# Changing a minibinder against an Entamoeba TLDc domain-containing protein

The target was a TLDc domain-containing protein from Entamoeba, possibly just one domain of it.

Target sequence: MEFVTHCENSESSTTSSIIPEMETSSQIVELALSVERADTAALLGADESSIDTLEKKRLEEIRQQQISQAKLMAERRQKKAAMGMEQRQNWEQEIERYRIENEEVEERQRRLDIEETMNEFYPKLCEWVGLSNYEVLYNSVEDGTNASDFNKKVCGEKNVMFIIITKTGYAFGCFCHKKIPYPKKSYIYSMYDKKYFTFSLRNPSCSEPIYFKQKHQGKSICIWPNDEQNFIFTTKRFIKIKNPNGPHGTRSFFHGKFSLKYKSKDHQKREHTFFTQTTAFDVHRLVVLHWF

Starting binder sequence: MRKYDYRISRREAYRFFKFIRDAIKEYQAGNLSPIEFERLLFREADRVAGDEDDPKEQAVYLGVNEVLEYQEQGKLDKVLAELDEYLARQ

In silico complex, binder last:
């Protein structure tokens, strides 16, 4: 007891206290996670332990990055306290710029994420489709970008929605009520789909979500043969979705004169540049949904 | 049958490639922004392709798409040289 009192009164606590305590706490957390992983691996065998261990490793990597950032910020605050007024103001401006840049990165990630996109727009999409349940048929990041990869997952399905998320964070697509045609030796259109529509969810004008109907029902989605090298799918006077690994460039593009075939409820003329400002675009993700 | 004729003739192909070559020169001269260049090329493809569902008409869109890929890579000089050579042979 008497020796503990001397430790509490020790002036060396100023010398040793902050940095060693932070490192000790981090080391204790790291040790606990290491022990848990080892125990899991021993009990479950390689297959199940490998899956759980990979997820825990990914989470630990994220935590270590967060700890490193916290340490950096603490060090910068300490330097700020030692600086003159001008240097402190410059340091504060650097921190604010870093914060703003991080917020921009996080917002970009949210706009590219399909789950966040569906969370944001599901009520509107549900209203337009008139169905409440959906499942993912195809995801270009996971399922491949050849026409055959798309066709095997999508063709033959009805009530199918196509969502394009561009690398710039815009989101748009179309909905087909009729069964998607099976591929043949040549391209083939779905015909006379009374419930077909195109839509914008995020666009350069930051408008509310809006859909468009064909002025006259006719050709809608076009399905290409399984050996097609350029297109995944196309639509009449709307979009042409490119296989980015095919010949003749990586980008997808709009067909011009969109306003000649499509109208919104408000009858305002909107050209294809409404969706992305550009004619060509980089697809971050193509997602195809089945509604039921 | 006239309603189903494809509109891409040898004469139209020559006009298309000459237009693309001239647009590249205007862009390289600084007379067009990147967005203006893109819109100009796709507008010309729309003019040539028309409304018909014909693989030759899709080729003009793929051609524009490829030109824009070379623009992004800073390789329009290669495209310009190929177009100049082709047009000189016509």
């Amino acid at each position: 007891m008497e020796f503990v009192t001397h430790c509490e009164n020790s002036e060396s606590s100023t010398t040793s206290s902050i940095i060693p305590e932070m490192e000790t706490s981090s080391q204790i957390v790291e040790l606990a996670l290491s022990v848990e992983r080892a125990d899991t691996a021993a009990l479950l065998g390689a297959d199940e332990s490998s899956i759980d261990t990979l997820e825990k490793k990914r989470l630990e990597e994220i935590r270590q990055q967060q700890i490193s950032q916290a340490k950096l910020m603490a060090e910068r605050r300490q330097k700020k306290a030692a600086m003159g007024m001008e240097q402190r103001q410059n340091w504060e401006q650097e921190i604010e710029r870093y914060r703003i840049e991080n917020e921009e990165v996080e917002e970009r990630q949210r706009r590219l994420d399909i789950e966040e996109t569906m969370n944001e727009f599901y009520p509107k999409l549900c209203e337009w489709v008139g169905l409440s349940n959906y499942e993912v048929l195809y995801n270009s990041v996971e399922d491949g970008t050849n026409a055959s990869d798309f066709n095997k997952k999508v063709c033959g399905e009805k009530n199918v929605m196509f969502i394009i998320i561009t690398k710039t964070g815009y989101a748009f697509g179309c909905f087909c009520h009729k069964k998607i045609p099976y591929p043949k030796k040549s391209y083939i259109y779905s015909m006379y789909d009374k419930k077909y529509f195109t839509f914008s969810l995020r666009n350069p004008s930051c408008s509310e979500p809006i859909y468009f109907k064909q002025k006259h029902q006719g050709k809608s989605i076009c399905i290409w043969p399984n050996d097609e090298q350029n297109f995944i799918f196309t639509t009449k006077r709307f979009i042409k979705i490119k296989n980015p690994n095919g010949p003749h460039g990586t980008r997808s593009f709009f067909h011009g004169k969109f306003s000649l075939k499509y109208k919104s409820k408000d009858h305002q003329k909107r050209e294809h540049t409404f969706f992305t400002q550009t004619t060509a675009f980089d697809v971050h993700r193509l997602v195809v949904l089945h509604w039921f | 049958m006239r309603k189903y004729d494809y509109r891409i003739s040898r004469r139209e192909a020559y006009r298309f490639f000459k237009f693309i070559r001239d647009a590249i020169k205007e862009y390289q001269a600084g007379n067009l922004s990147p967005i203006e260049f893109e819109r100009l090329l796709f507008r010309e493809a729309d003019r040539v392709a028309g409304d018909e569902d014909d693989p030759k008409e899709q080729a003009v869109y793929l051609g524009v798409n490829e030109v824009l890929e070379y623009q992004e890579q800073g390789k329009l000089d290669k495209v310009l040289a190929e177009l100049d050579e082709y047009l000189a042979r016509q």

All structures and binding effects described here were predicted by computer, not measured in a laboratory.

## Asn65Leu

Asn65, in the binder's fourth helix, hydrogen-bonded to the backbone of target His248 and Arg251 and rested against Phe253. With Asn65Leu, the predicted interaction benefited, and this variant became the working design.

The binder shifted, and leucine packed against target Lys242, Arg251 and Phe253. Nonpolar contact with the aromatic ring and the lysine's carbon chain probably outweighed the lost hydrogen bonds.

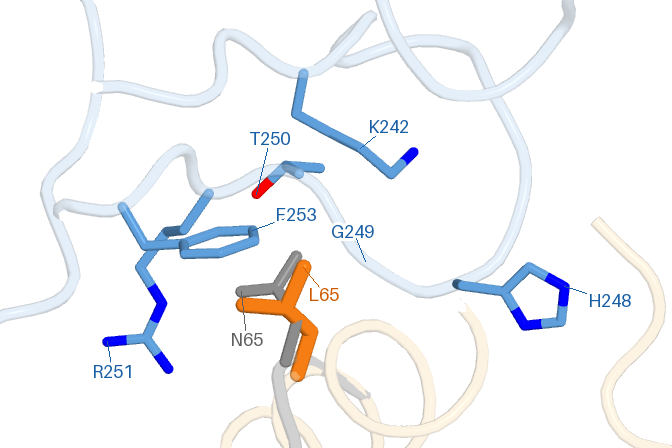
Asn65Leu, with the old side chain gray, the new one orange, and target residues including Lys242, Arg251 and Phe253 blue. Each close-up shows one of several predicted models, with close polar atoms joined by dashes; the discussion ignores those that don't recur across predictions.

## Pro55Leu and Glu69Leu

In the same helix, Pro55 touched target Tyr187 and Trp224, while Glu69 touched target Gly249 and formed a salt bridge with Arg251. According to the prediction, the double leucine variant bound better, and it became the working design.

Leu55 kept the contact with target Tyr187, and Leu69 that with Gly249. Target Arg251 now paired with binder Glu38, and binder Asp54 gained contacts with Tyr187. These rearrangements may have helped, but neither change could be credited alone.

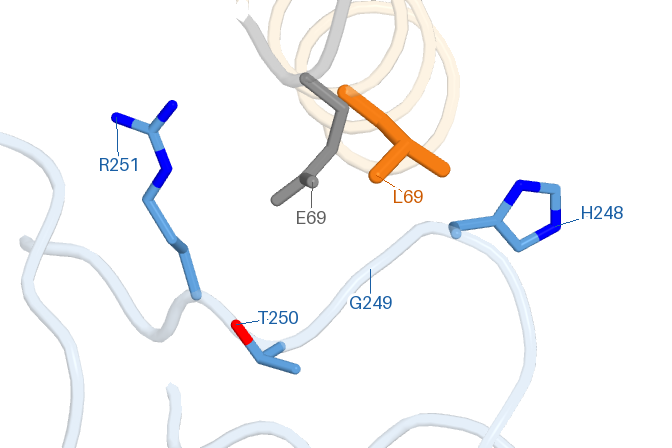
Glu69Leu beside target Gly249 and Arg251.

## Asp22Glu and Asp54Pro

Binder Asp22 had no lasting target contact. Asp54, early in the fourth helix, hydrogen-bonded to target Tyr187 and Tyr189 and touched Trp224. After both changes, the modelled interface was plausibly as stable as before, and neither was kept.

Proline lay against the same aromatic residues and target Cys222 in a shifted pose, perhaps trading hydrogen bonds for packing of similar worth.

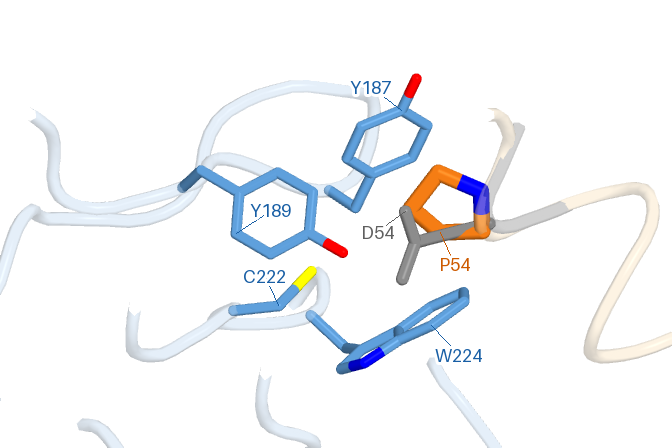
Asp54Pro among target Tyr187, Tyr189, Cys222 and Trp224, with the old binder overlaid on the new pose.

## Leu55Arg and Leu62Val

Binder Leu55 leaned on target Tyr187, and Leu62 on target Asn230 and His248. In the prediction, this pair of changes seemed to hurt binding badly, and it was dropped.

Arg55 only grazed target Ser186 and Tyr187, while the shorter Val62 reached His248 but not Asn230. Poorer packing at either site could have been responsible.

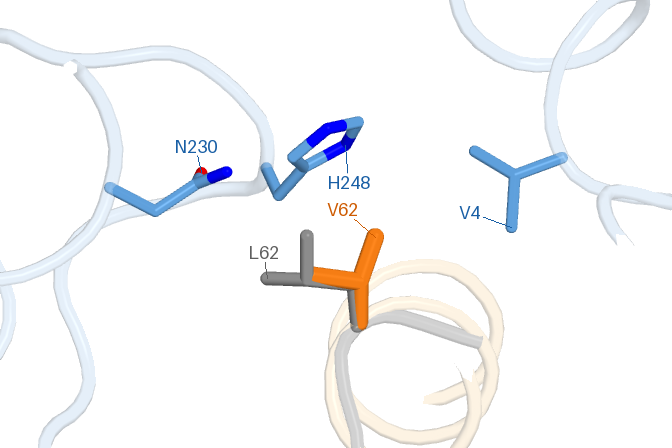
Leu62Val near target Asn230 and His248, with the old binder overlaid on the new pose.

## Glu36Gln and Asp54Pro

Glu36, in the binder's third helix, had no regular target partner, whereas Asp54 lay against target Tyr187, Tyr189 and Trp224. The computed interaction was essentially unaffected by the two changes, so the working design stood.

Proline again reached target Cys222. Binder Gln36 hydrogen-bonded to the target's own Glu36, and binder Phe17 met target Phe3, without evident net benefit.

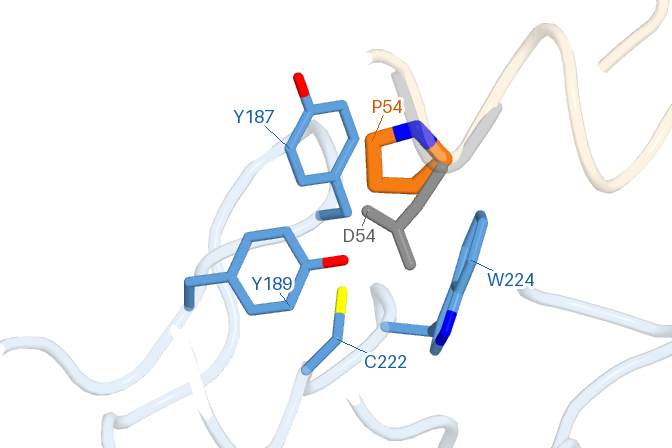
Asp54Pro against target Tyr187, Tyr189, Cys222 and Trp224, with the old binder superposed on the new pose.

## Asp22Glu and Glu36Gln

Neither Asp22, in the binder's second helix, nor Glu36 engaged the target consistently. The variant changing both was predicted to bind about as well as the working design and was not adopted.

Neither replacement found a steady partner, which probably explained the indifference.

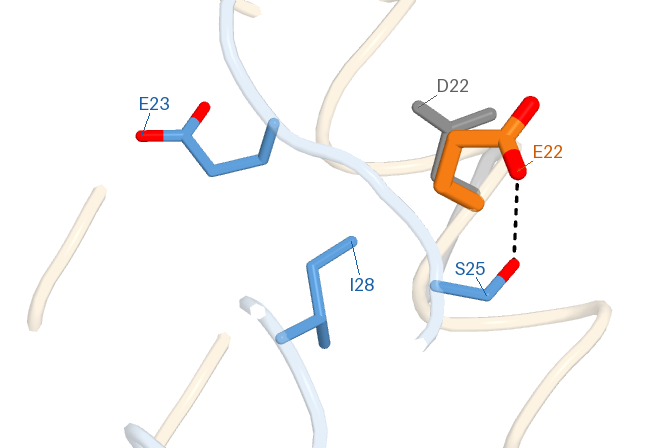
Asp22Glu with target Glu23, Ser25 and Ile28, the old binder overlaid on the new pose.

## Gln58Arg

Gln58, in the binder's fourth helix, lay against target Trp224 and Phe231 and hydrogen-bonded to Glu228. After Gln58Arg, the predicted interface was plausibly about as stable, and glutamine stayed.

Arginine preserved both aromatic contacts and formed a salt bridge with target Glu228. Either long polar side chain apparently suited this site.

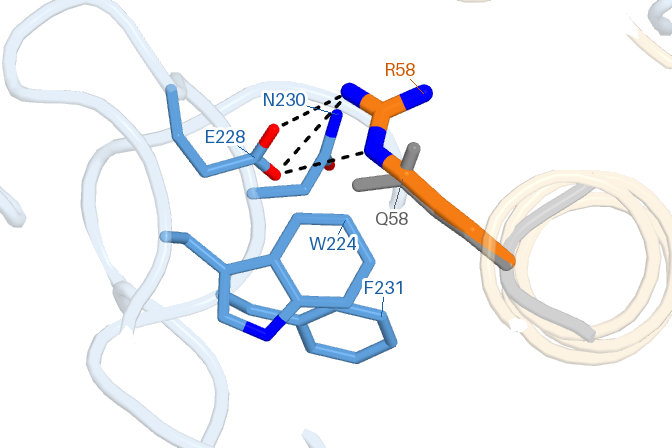
Gln58Arg beside target Trp224, Glu228 and Phe231, with the old binder overlaid on the new pose.

## Leu65Glu and Glu66Gln

Binder Leu65 contacted target Lys242 and Phe253, and its neighbor Glu66 hydrogen-bonded to target His248. Changing both seemed to hurt predicted binding severely, and the variant was set aside.

The binder could not be placed reliably, so its new contacts were unknown. The cost of burying a charge against target Phe253 was a plausible cause, although Glu66Gln may have contributed.

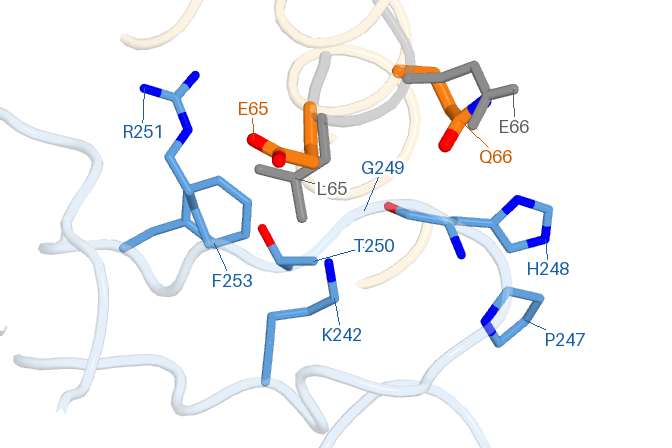
Leu65Glu and Glu66Gln with target Lys242, His248 and Phe253.

## Glu52Asp

Glu52, in the loop before the binder's fourth helix, merely brushed target Tyr187. With Glu52Asp, the predicted interaction suffered greatly, so glutamate was retained.

Aspartate made no persistent contact, and the binder shifted. The contacts did not explain so large a loss.

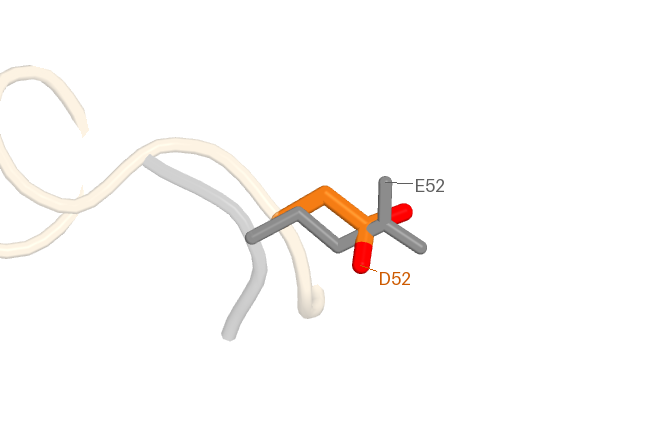
Glu52Asp, with no target residue close enough to draw.

## Glu57Tyr

Glu57, in the binder's fourth helix, formed a salt bridge with target Lys240. According to the prediction, the Glu57Tyr variant bound worse than the working design, and it was discarded.

Tyrosine found no stable partner, and hydrogen bonds from binder Asp54 to target Tyr187 and from binder Gln58 to target Glu228 disappeared. Losing the charge pair probably loosened this stretch of helix.

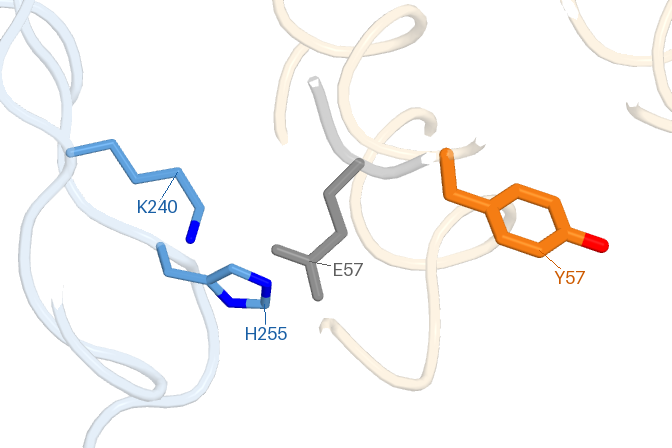
Glu57Tyr near target Lys240 and His255.

## Asp51Glu and Tyr61Phe

Binder loop residue Asp51 paired with target Arg237 and hydrogen-bonded through its backbone to Lys236. Tyr61, in the fourth helix, touched target Phe253 and hydrogen-bonded to His255. With both changed, the modelled interface was plausibly less stable, and neither change was kept.

The binder adopted a different pose. Glu51 retained its contacts and added a salt bridge to target Lys261, while Phe61 touched target Phe253 and His255 without the hydrogen bond. Either the missing hydroxyl or the longer acid may have been costly.

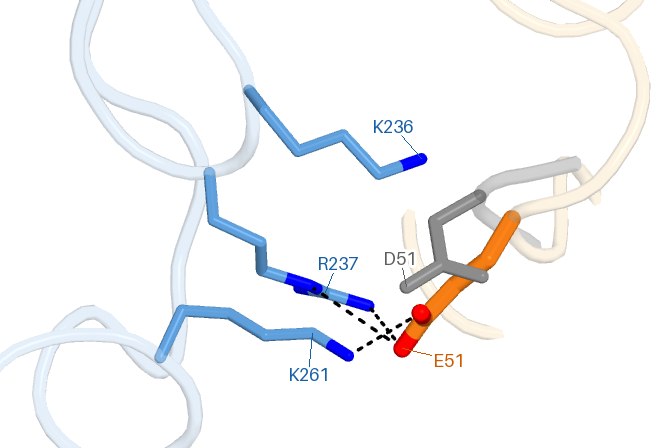
Asp51Glu among target Lys236, Arg237 and Lys261, with the old binder overlaid on the new pose.

## Asp22Glu

Binder Asp22, which lacked a steady target partner, was next changed alone. Asp22Glu seemed neutral for predicted binding and was not carried forward.

Glutamate likewise stayed out of the interface, consistent with the earlier variants containing it.

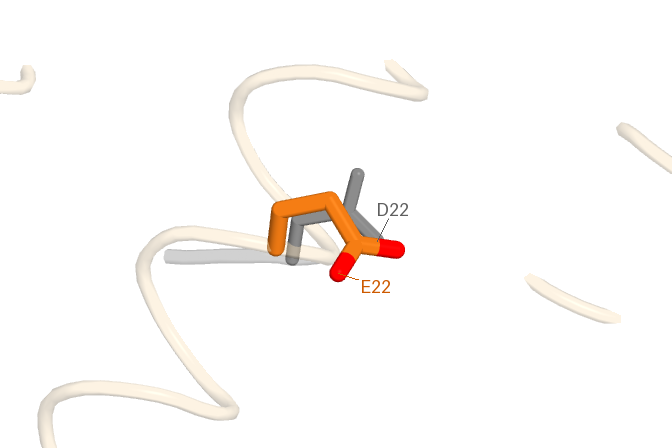
Asp22Glu, with no target residue near enough to show.

## Glu52Val and Leu55Phe

Binder Glu52 skimmed target Tyr187, and Leu55 rested against that same residue. The computed interaction suffered when both were replaced, so the working design remained.

Phe55 still met Tyr187, but Val52 had no lasting contact, and binder Asp54 and Gln58 lost their respective links to target Trp224 and Glu228. Given the Glu52Asp result, removing Glu52 may have mattered, though the bulkier phenylalanine could not be excluded.

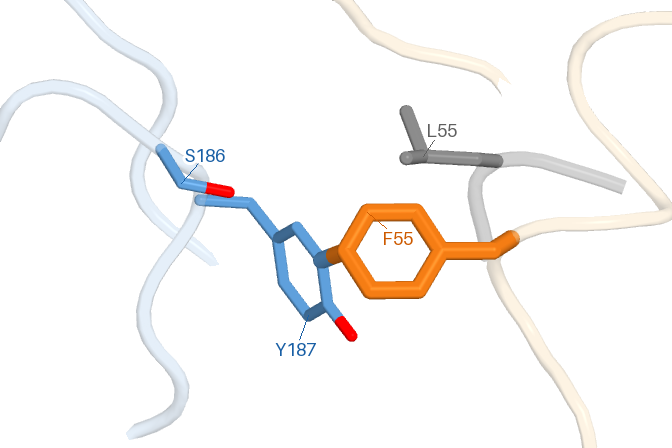
Leu55Phe beside target Ser186 and Tyr187, with the old binder overlaid on the new pose.

## Glu38Ile and Leu65Asn

Glu38, in the binder's third helix, paired with target Arg251 and hydrogen-bonded to the backbone of Thr279 and Ala280. Binder Leu65 lay against target Lys242 and Phe253. The variant replacing both was predicted to bind far worse and was rejected.

In a different pose, Ile38 scarcely reached Arg251, while Asn65 recovered its original backbone partners. Asparagine had already proved less favorable there, and losing the glutamate's polar network probably added to the cost.

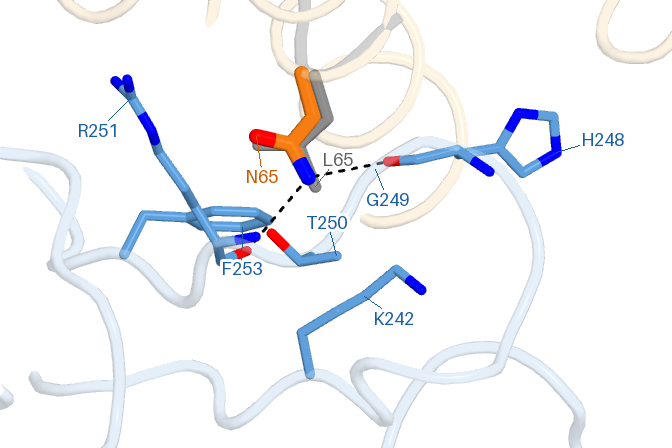
Leu65Asn with target Lys242, His248, Arg251 and Phe253.

## Asp22Glu and Glu66Asp

Binder Asp22 lay outside the interface, while Glu66 hydrogen-bonded to target His248. After these changes, the predicted interface was plausibly as stable as before, and the working design was left alone.

Asp66 kept the hydrogen bond and also packed against the histidine, suggesting that either acid could serve.

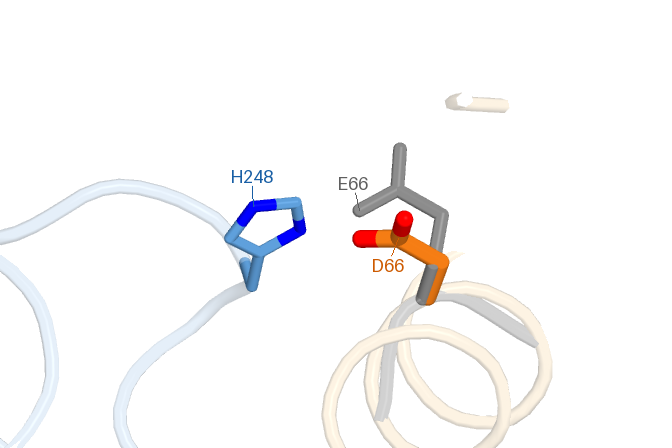
Glu66Asp beside target His248, with the old binder overlaid on the new pose.

## Glu57Asp and Gln58Asn

Binder Glu57 reached target Lys240, and Gln58 reached target Trp224, Glu228 and Phe231. Shortening both seemed to hurt predicted binding, and the longer residues stayed.

Neither replacement held a steady contact. Since the functional groups were unchanged, insufficient reach was the likely problem.

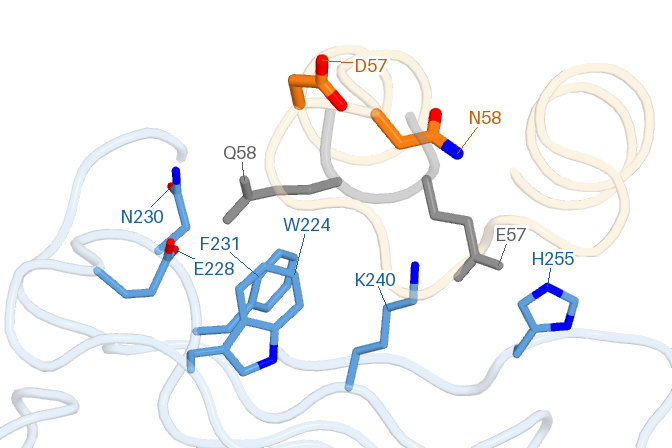
Glu57Asp and Gln58Asn with target Trp224, Glu228, Phe231 and Lys240.

## Glu57Thr and Leu69Ser

Binder Glu57 supplied the salt bridge to target Lys240, and Leu69 covered target Gly249. With threonine and serine in their places, the predicted interaction suffered, and the variant was not kept.

The binder sat differently, with Thr57 lacking a partner and Ser69 hardly meeting Gly249. Both losses may have counted, and the first echoed the other changes at position 57.

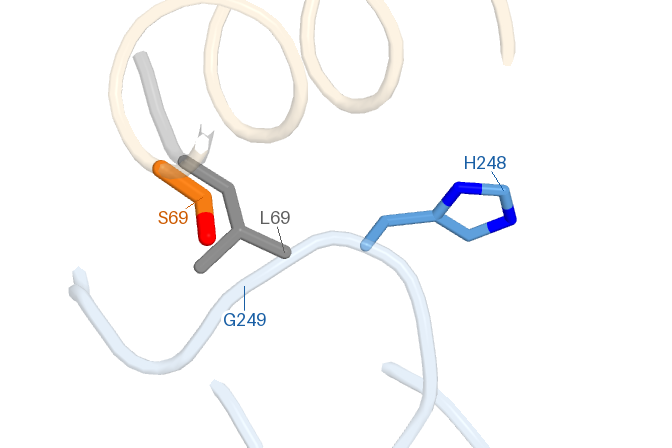
Leu69Ser near target His248 and Gly249.

## The final design and what the predictions favored

The best design carried Asn65Leu, Pro55Leu and Glu69Leu. It was predicted to bind far better than the starting binder, with a confidently modelled interface.

Final binder sequence: MRKYDYRISRREAYRFFKFIRDAIKEYQAGNLSPIEFERLLFREADRVAGDEDDLKEQAVYLGVLEVLLYQEQGKLDKVLAELDEYLARQ

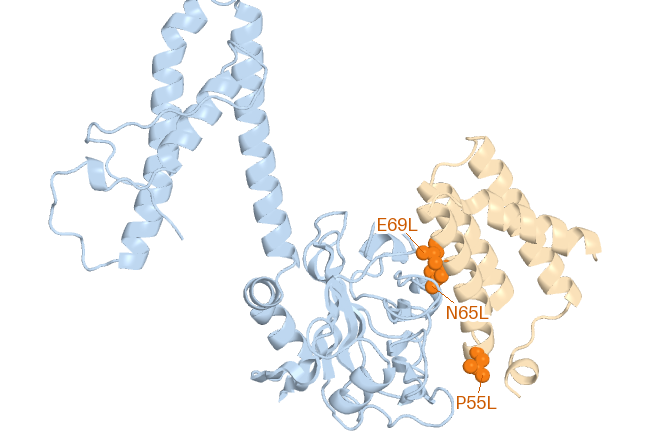
The final complex, with the target pale blue, the binder pale orange and the side chains that differ from the start as orange spheres.

The predictions favored a nonpolar face on the binder's fourth helix. The clearest case was Leu65 against target Lys242 and Phe253, while leucines at 55, 62 and 69 were supported only by paired changes. Binder Phe42 also touched Phe253 but was never varied.

Around that face, they favored polar side chains able to reach their partners: binder Glu57 for target Lys240, glutamine or arginine at 58 for target Glu228, and either acid at 66 for target His248. Paired changes also argued for keeping binder Glu38, Asp51 and Tyr61, facing target Arg251, Arg237 and His255 respectively. Binder positions 22, 36 and 54 tolerated the replacements tried.

The predictions discouraged polar residues at binder position 65, removal of the glutamate at 57, and replacement of Glu52 despite its slight contact. Variants that included arginine at 55 or shorter side chains at 58, 62 or 69 also fared worse.